The target is pyrrolidone-carboxylate peptidase from Coprothermobacter proteolyticus.

Target sequence: MSRILLTGFEPFGGEKVNPSELAVKQLEGKTIAGLEVVAGVLPVVTVKCIDEAVKLIEKYEPVAVLNVGQAGGRVELSIEKVAINVKDYRIPDNEGNQIRYAPVVEGGPDAYFATIPVEKIADSLVEKVIPASVSYTAGTYCCNEVFYGVSHYLRNNKPGVLNGFIHIPFILEQAAGAKPPRASMPLEVIVKGLEIAVEVVAEGLEK

Starting minibinder sequence: GRDDYDLPPKTTPEGRELRARIKDAERRLDELNASGPPSPEQDRRERAILEELARLYKAYAKA

Predicted complex (target, then binder):
């Protein structure tokens, strides 16, 4: 059975949870549209985040990778179109590194584009009344670094494997009582959205 | 905030110019994606704008 790898991230920035970790763990072990979901949780640490993602890809040999990360302040699922060759960390990572303006891959191209069906995923989510849109910036922190680094690895080593990134908002647990108020989405809606994304990816793999 | 993935404000003339060019490129992508079914020409146009956008974001981060 072909596998799809879902990645999420450990908590960071003073948060006690990361919704991306929680969401991918709920989907781990499921079969969705003929794809077995395998999952892993990445460290929020420069370089190590990419290294761990690559280890998971080598272990599971997936036909597609769907990376998931928290984007505080966003009000919907963001289906990322482009990863850029920049690290510029606004806060330290979980090991205290705060890289300022540097390439993710020295000498690499300016950008990699998602190879999952970004527009169709966004359209399918909206059709099922889940707030979502295409996003043209994944930022310059660990999420973008993983998106770029995994894309670079796959282009050079496994060019047929699809890759993409979905940013998700805070969940209700992170928002309830927050001052100032935080935009959020229930975890169960996020999980349903990721299931739909996997279904659309699976459909694109079928001819 | 520190977890905000939106572009942080840059108040210099260069920063304001780059933000304006980023917004224009994003608008052009939205218009292109709203057009009819994909074609090789549409794909080429999209790629060109995405590459432009990547360069603009890199310049903005550096500014």
């Amino acid at each position: 059975m072909s596998r799809i790898l879902l990645t999420g991230f450990e908590p960071f920035g003073g948060e006690k949870v990361n919704p991306s970790e929680l969401a991918v763990k709920q989907l781990e072990g499921k079969t969705i549209a003929g794809l077995e979901v395998v999952a892993g949780v990445l460290p929020v640490v420069t370089v190590k985040c990419i290294d761990e993602a690559v280890k998971l890809i080598e272990k599971y040999e997936p036909v597609a990778v769907l990376n998931v990360g928290q984007a505080g302040g966003r009000v919907e699922l963001s289906i990322e179109k482009v990863a850029i060759n920049v690290k510029d960390y606004r806060i330290p990572d979980n090991e205290g590194n705060q890289i300022r303006y540097a390439p993710v891959v020295e000498g690499g191209p300016d950008a990699y584009f998602a190879t999952i069906p970004v527009e169709k995923i966004a359209d399918s989510l909206v059709e099922k009344v889940i707030p979502a849109s295409v996003s043209y910036t994944a930022g310059t922190y660990c999420c973008n670094e993983v998106f770029y680094g995994v894309s670079h690895y796959l282009r050079n080593n496994k060019p047929g494997v699809l890759n993409g990134f979905i940013h998700i908002p805070f969940i209700l647990e992170q928002a309830a009582g927050a001052k100032p108020p935080r935009a959020s989405m229930p975890l169960e809606v996020i999980v349903k959205g990721l299931e739909i994304a996997v279904e659309v990816v699976a459909e694109g793999l079928e001819k | 905030g520190r977890d905000d993935y939106d572009l942080p404000p840059k108040t210099t003339p260069e920063g304001r110019e780059l933000r304006a060019r980023i917004k224009d490129a994003e608008r052009r992508l939205d218009e292109l994606n709203a057009s009819g079914p994909p074609s090789p020409e549409q794909d080429r146009r999209e790629r060109a704008i995405l590459e432009e956008l990547a360069r603009l974001y890199k310049a903005y981060a550096k500014a």

All structures and effects on binding described here are computed, not measured.

## Candidate 1: position 46

The starting design is the first reference, and the first swap changes glutamate 46 to tryptophan in its second helix. Glu46 forms a salt bridge with the target's Lys81 and lies near its like-charged Glu119. The swap is predicted to be very harmful and is discarded. The binder can no longer be placed reliably, so the cause is uncertain, though the large indole ring may not fit between these charged neighbours.

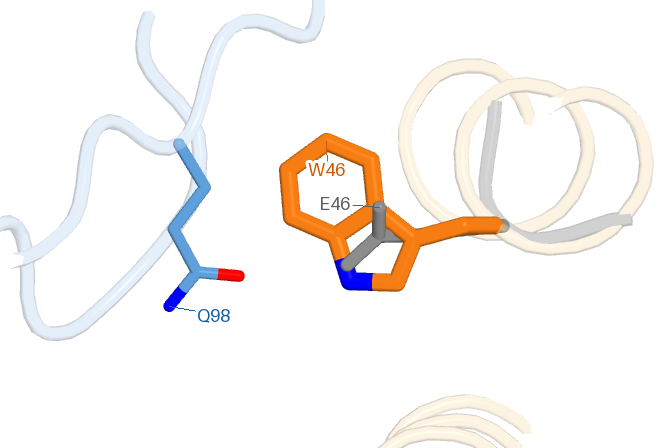
Glutamate 46 to tryptophan, with the old binder laid onto the new pose, the old side chain in gray, the new in orange and target Gln98 in blue. Each close-up shows one of several predicted models, with close polar atoms joined by dashes; some don't hold up in repeat predictions, and the text doesn't count them.

## Candidate 2: position 26

Changing glutamate 26 to isoleucine alters a first-helix residue that rests against the target's Tyr136. This is predicted to be helpful, and the candidate becomes the reference. Ile26 meets the same ring, which probably suits a hydrocarbon better than a carboxylate. The pose also shifts: binder Lys10 gains a salt bridge with target Asp88, while binder Tyr5 loses its hydrogen bond to the backbone of target Gln70.

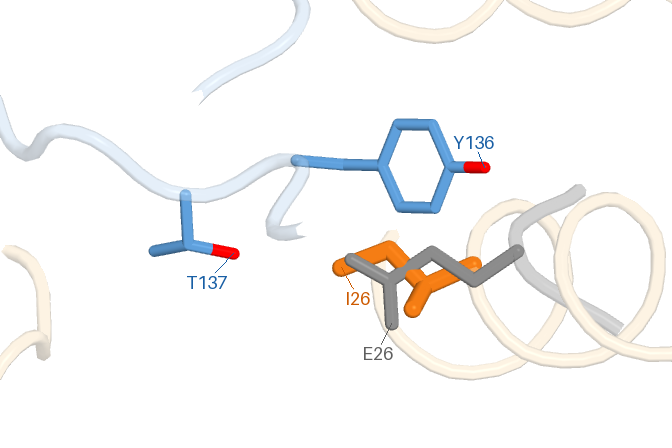
Glutamate 26 to isoleucine, beside target Tyr136 and Thr137.

## Candidate 3: position 33

Further along the first helix, swapping asparagine 33 to glutamate replaces a hydrogen-bond partner of the target's Tyr136. The change is predicted to be harmless but brings no gain, so the reference stands. Glu33 lies against target Val134 instead, and binder Asp3 reaches target Ala71 and Gly72, possibly offsetting the lost bond.

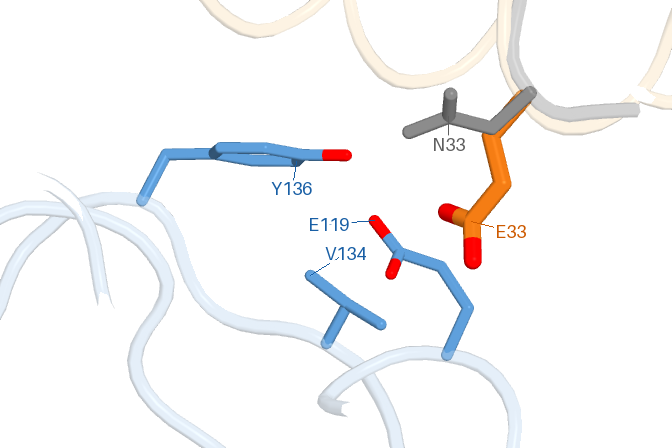
Asparagine 33 to glutamate, with target Glu119, Val134 and Tyr136.

## Candidate 4: position 46

The swap of glutamate 46 to tryptophan recurs, now alongside Ile26, and again removes the salt bridge to the target's Lys81. It is predicted to be severely harmful here too, and Glu46 stays. No dependable pose emerges, suggesting that the improved first helix cannot compensate for tryptophan at this site.

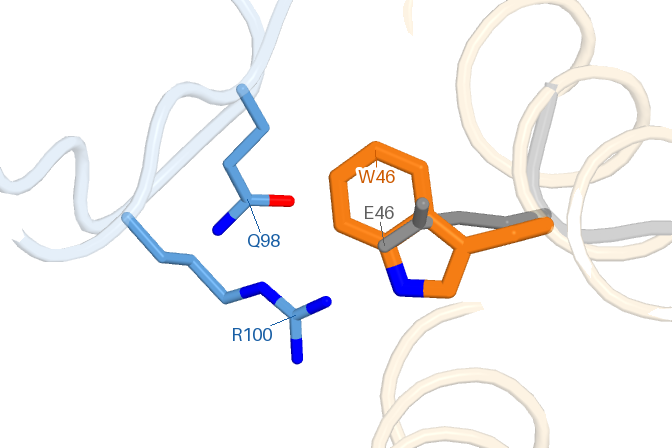
Glutamate 46 to tryptophan, with the old binder superposed on the new pose and target Gln98 and Arg100 drawn.

## Candidate 5: position 3

In the binder's N-terminal loop, changing aspartate 3 to glutamate lengthens a side chain that only grazes the target's Gly72, Gly73 and Arg90. The predicted effect is neutral, and the swap is not kept. Glu3 just brushes Arg90, although binder Arg2 and Asp4 gain hydrogen bonds to the target. So loosely engaged an acid probably has little need for a particular length.

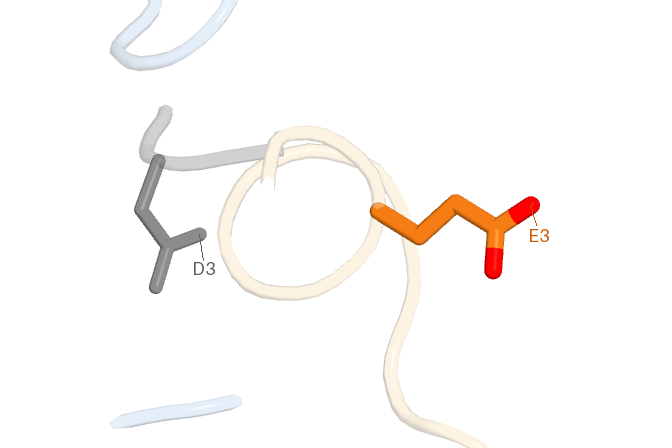
Aspartate 3 to glutamate, with the old binder laid onto the new pose and no target residue close enough to draw.

## Candidate 6: position 38

This candidate changes proline 38 to arginine in the loop between the helices, where the proline has no lasting contact with the target. Predicted to be helpful, the swap joins Ile26 in the reference. Arg38 makes only glancing contact with the target's Glu119. Attraction between their opposite charges is a plausible reason, as is a freer backbone, but so faint a contact cannot settle the matter.

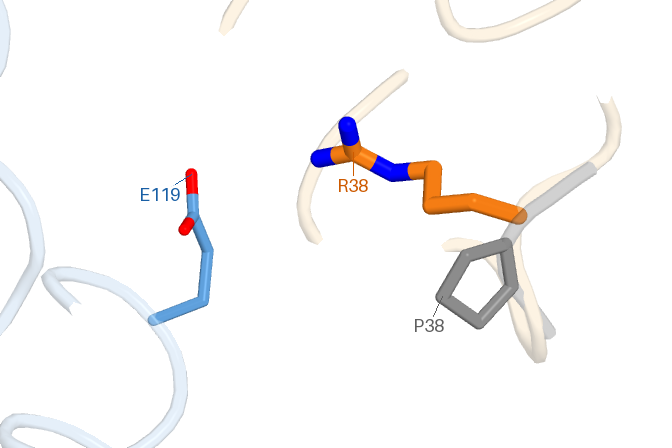
Proline 38 to arginine, near target Glu119.

## Candidate 7: position 60

Late in the second helix, swapping tyrosine 60 to arginine alters another residue without a regular partner on the target. The change is predicted to be very harmful and is dropped. The modelled complex is too uncertain for its contacts to explain why. The aromatic ring may support the binder's own fold in a way that a flexible, charged chain cannot.

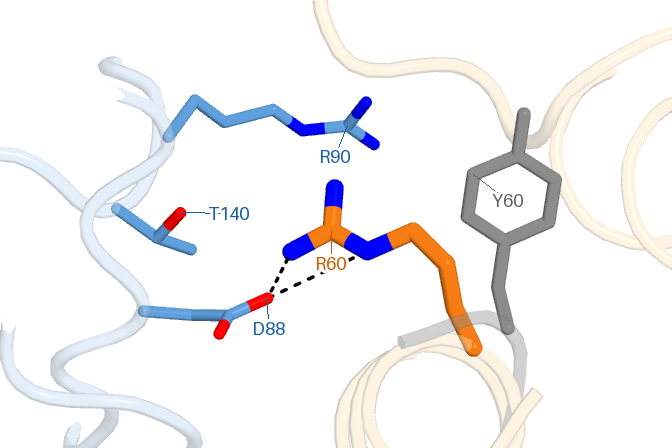
Tyrosine 60 to arginine, with the old binder superposed on the new pose and target Asp88, Arg90 and Thr140 drawn.

## Candidate 8: position 57

A turn earlier in that helix, the swap is tyrosine 57 to leucine. Tyr57 leans on the target's Ile84 and hydrogen-bonds to the backbone of its Tyr136. Leucine is predicted to be helpful and is carried forward with Ile26 and Arg38. Leu57 gives up the hydrogen bond but stays against Ile84, which suggests that a smaller aliphatic group fits this nonpolar spot better. Elsewhere, binder Glu51 meets target Phe113, and the N-terminal loop trades contacts with target Asp88 and Thr140 for Arg74 and Thr137.

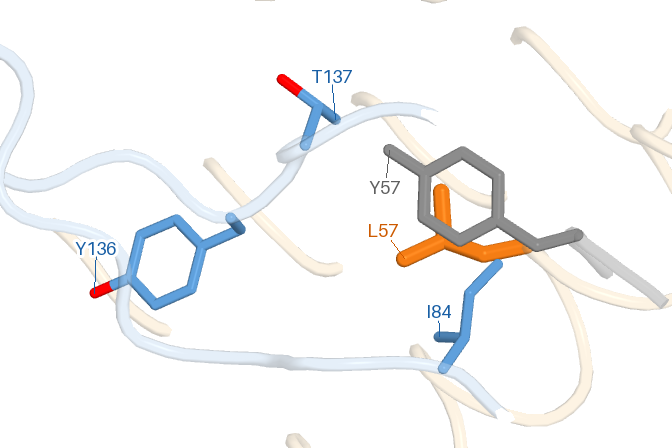
Tyrosine 57 to leucine, among target Ile84, Tyr136 and Thr137.

## Candidate 9: position 26

Changing isoleucine 26 to glutamate restores the original residue where Ile26 touches the target's Tyr136. The reversal is predicted to be harmful, so isoleucine remains. Glu26 still reaches the ring, and binder Tyr5 gains hydrogen bonds to target Gln70 and His167 without making up the difference. This supports the inference that Tyr136 prefers a nonpolar neighbour here.

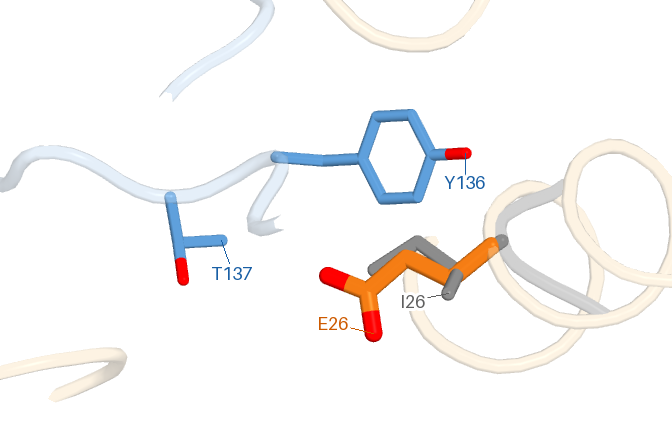
Isoleucine 26 to glutamate, beside target Tyr136 and Thr137.

## Candidate 10: position 44

The swap of arginine 44 to lysine preserves the charge at a second-helix site with no persistent target contact. It is predicted to be harmless, though no improvement, and the reference is unchanged. Lys44 is equally unengaged, which likely explains the indifference. Binder Pro8 and Glu51 lose touch with target Arg90 and Phe113, respectively, at no apparent cost.

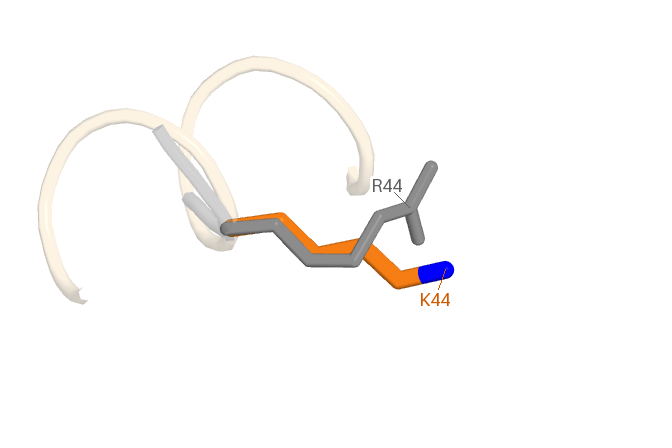
Arginine 44 to lysine, with no target residue near enough to draw.

## Candidate 11: position 62

Near the binder's C terminus, changing lysine 62 to isoleucine replaces a side chain lying against the target's Tyr101. The prediction is that this is harmful, and lysine is retained. Ile62 still touches Tyr101, but other contacts rearrange: binder Arg47 and Glu51 leave target Phe113, and binder Lys58 shifts its packing from target Asp110 to Tyr101. The branched, uncharged residue may seat the second helix less well.

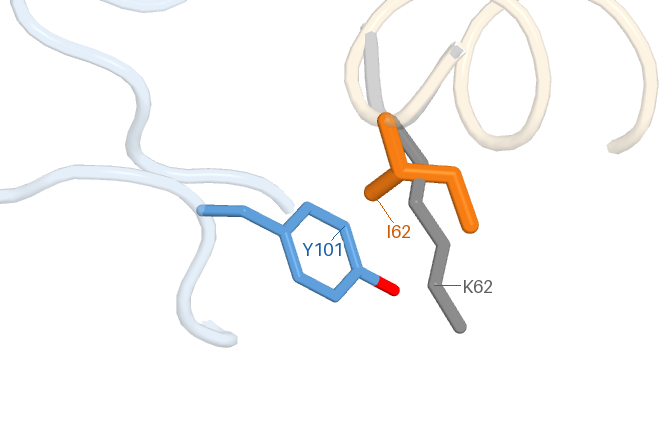
Lysine 62 to isoleucine, against target Tyr101.

## Candidate 12: position 61

The adjacent swap, alanine 61 to histidine, enlarges another residue touching the target's Tyr101. Its effect is predicted to be neutral, and alanine stays. His61 keeps that contact and extends to target Thr140, while the N-terminal loop gains hydrogen bonds and loses some packing. There seems to be room for a ring here, but little reward for filling it.

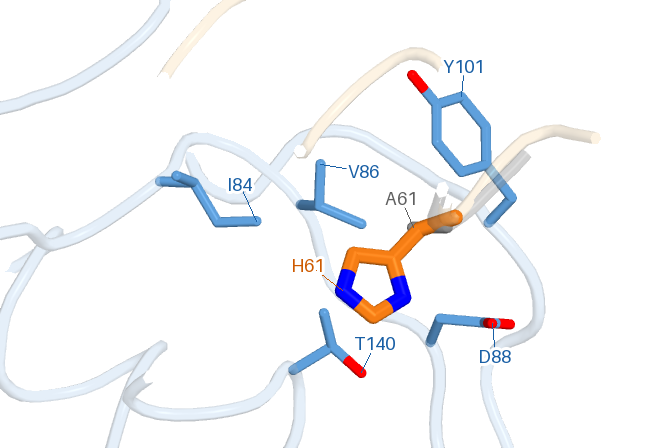
Alanine 61 to histidine, with target Ile84, Val86, Asp88, Tyr101 and Thr140.

## Candidate 13: position 2

Swapping arginine 2 to asparagine removes a charge from the N-terminal loop, at a residue with no stable hold on the target. This is predicted to be harmless, without benefit, and is not adopted. Asn2 settles against target Tyr136, and binder Asp6 replaces Tyr5 against target Arg74. The loop apparently has several arrangements of similar worth.

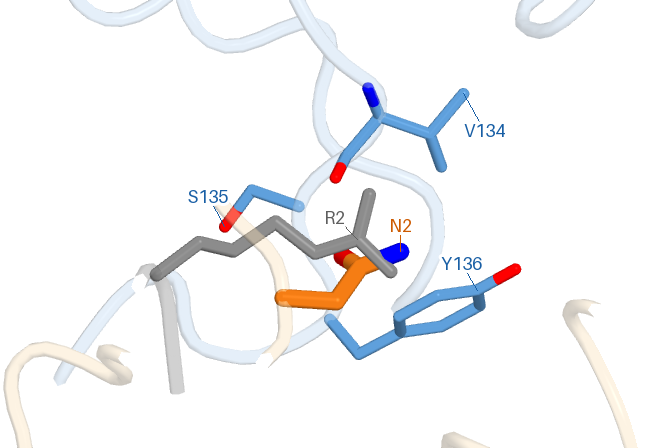
Arginine 2 to asparagine, with the old binder laid onto the new pose and target Val134, Ser135 and Tyr136 drawn.

## Candidate 14: position 33

Changing asparagine 33 to histidine puts a ring in place of the amide that hydrogen-bonds to the target's Tyr136. The reference stands, as the swap is predicted to be neutral. His33 contacts target Glu119 and hydrogen-bonds to target Asp123, while binder Glu46 loses its salt bridge to target Lys81. As with glutamate at position 33, one set of contacts seems to substitute for another.

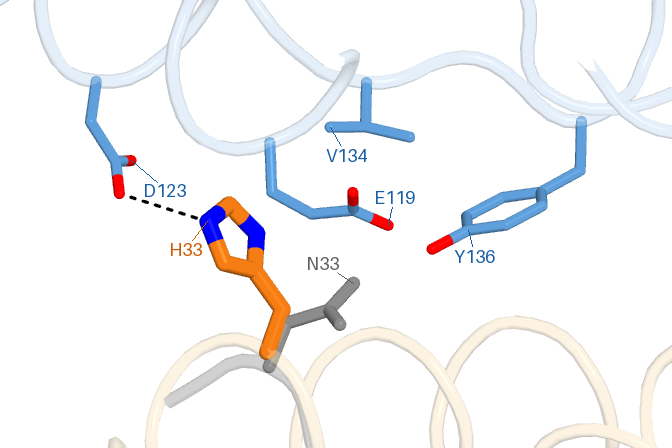
Asparagine 33 to histidine, with target Glu119, Asp123, Val134 and Tyr136.

## Candidate 15: position 50

In the middle of the second helix, swapping leucine 50 to valine shortens a side chain nestled among the target's Lys81, Phe113 and Tyr136. Valine is predicted to be harmless but no better, so leucine is kept. Val50 touches target Val82 and Phe113 in a shifted pose. Binder Ile26 parts from Tyr136, while binder Tyr5 gains target Thr137, Gly139 and Thr140, which may balance the loss.

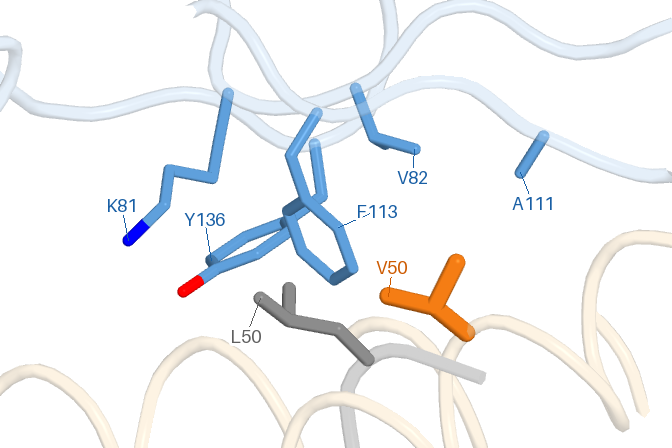
Leucine 50 to valine, among target Lys81, Val82, Ala111, Phe113 and Tyr136.

## Candidate 16: position 46

The swap of glutamate 46 to glutamine keeps the residue's size but removes the charge that pairs with the target's Lys81 and opposes its Glu119. The change is predicted to be neutral and is not carried forward. Gln46 hydrogen-bonds to Glu119, so relief of repulsion may repay the lost salt bridge. Tryptophan's predicted harm at this position therefore more likely stems from bulk than from lost charge.

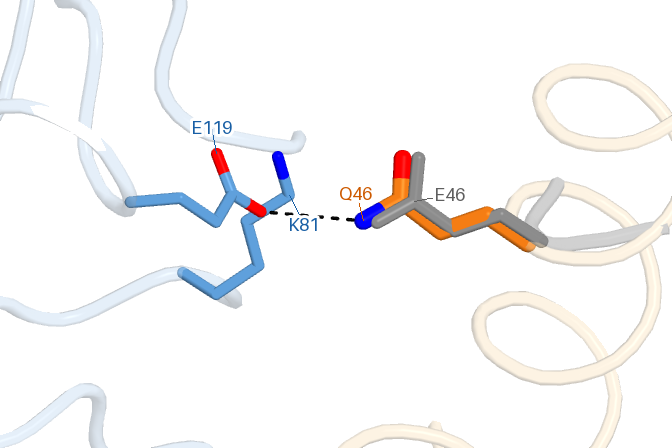
Glutamate 46 to glutamine, with target Lys81 and Glu119.

## The resulting design and the target's preferences

The best design combines glutamate 26 to isoleucine, proline 38 to arginine and tyrosine 57 to leucine. It is predicted to bind far better than the starting design, and its interface is modelled with confidence.

Final minibinder sequence: GRDDYDLPPKTTPEGRELRARIKDAIRRLDELNASGPRSPEQDRRERAILEELARLLKAYAKA

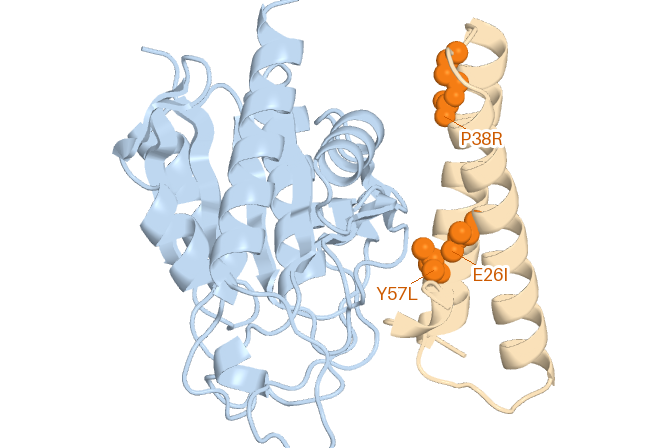
The whole final complex, with the target in pale blue, the binder in pale orange and the side chains that differ from the start as orange spheres.

The predictions favor a nonpolar binder face around the target's Tyr136, supplied by Ile26, Leu29, Leu50 and Leu53, with Leu57 against the target's Ile84. The evidence for aliphatic side chains is clearest at positions 26 and 57. Position 50 also accepts valine, while the roles of Leu29 and Leu53 are inferred from contacts alone.

Around this core, the favored design places long, charged side chains: Arg47 and Glu51 on target Phe113, Lys58 paired with target Asp110, Lys62 on target Tyr101 and Arg38 near target Glu119. Of these, only positions 38 and 62 are tested directly. Binder position 33 accepts several polar residues, and position 46 takes glutamate or glutamine.

The predictions argue against tryptophan at binder position 46, glutamate at 26, isoleucine at 62 and arginine at 60, even though Tyr60 has no steady partner on the target. They also give little reason to pursue extra contacts for their own sake, particularly in the N-terminal loop, whose partners often change without altering predicted binding.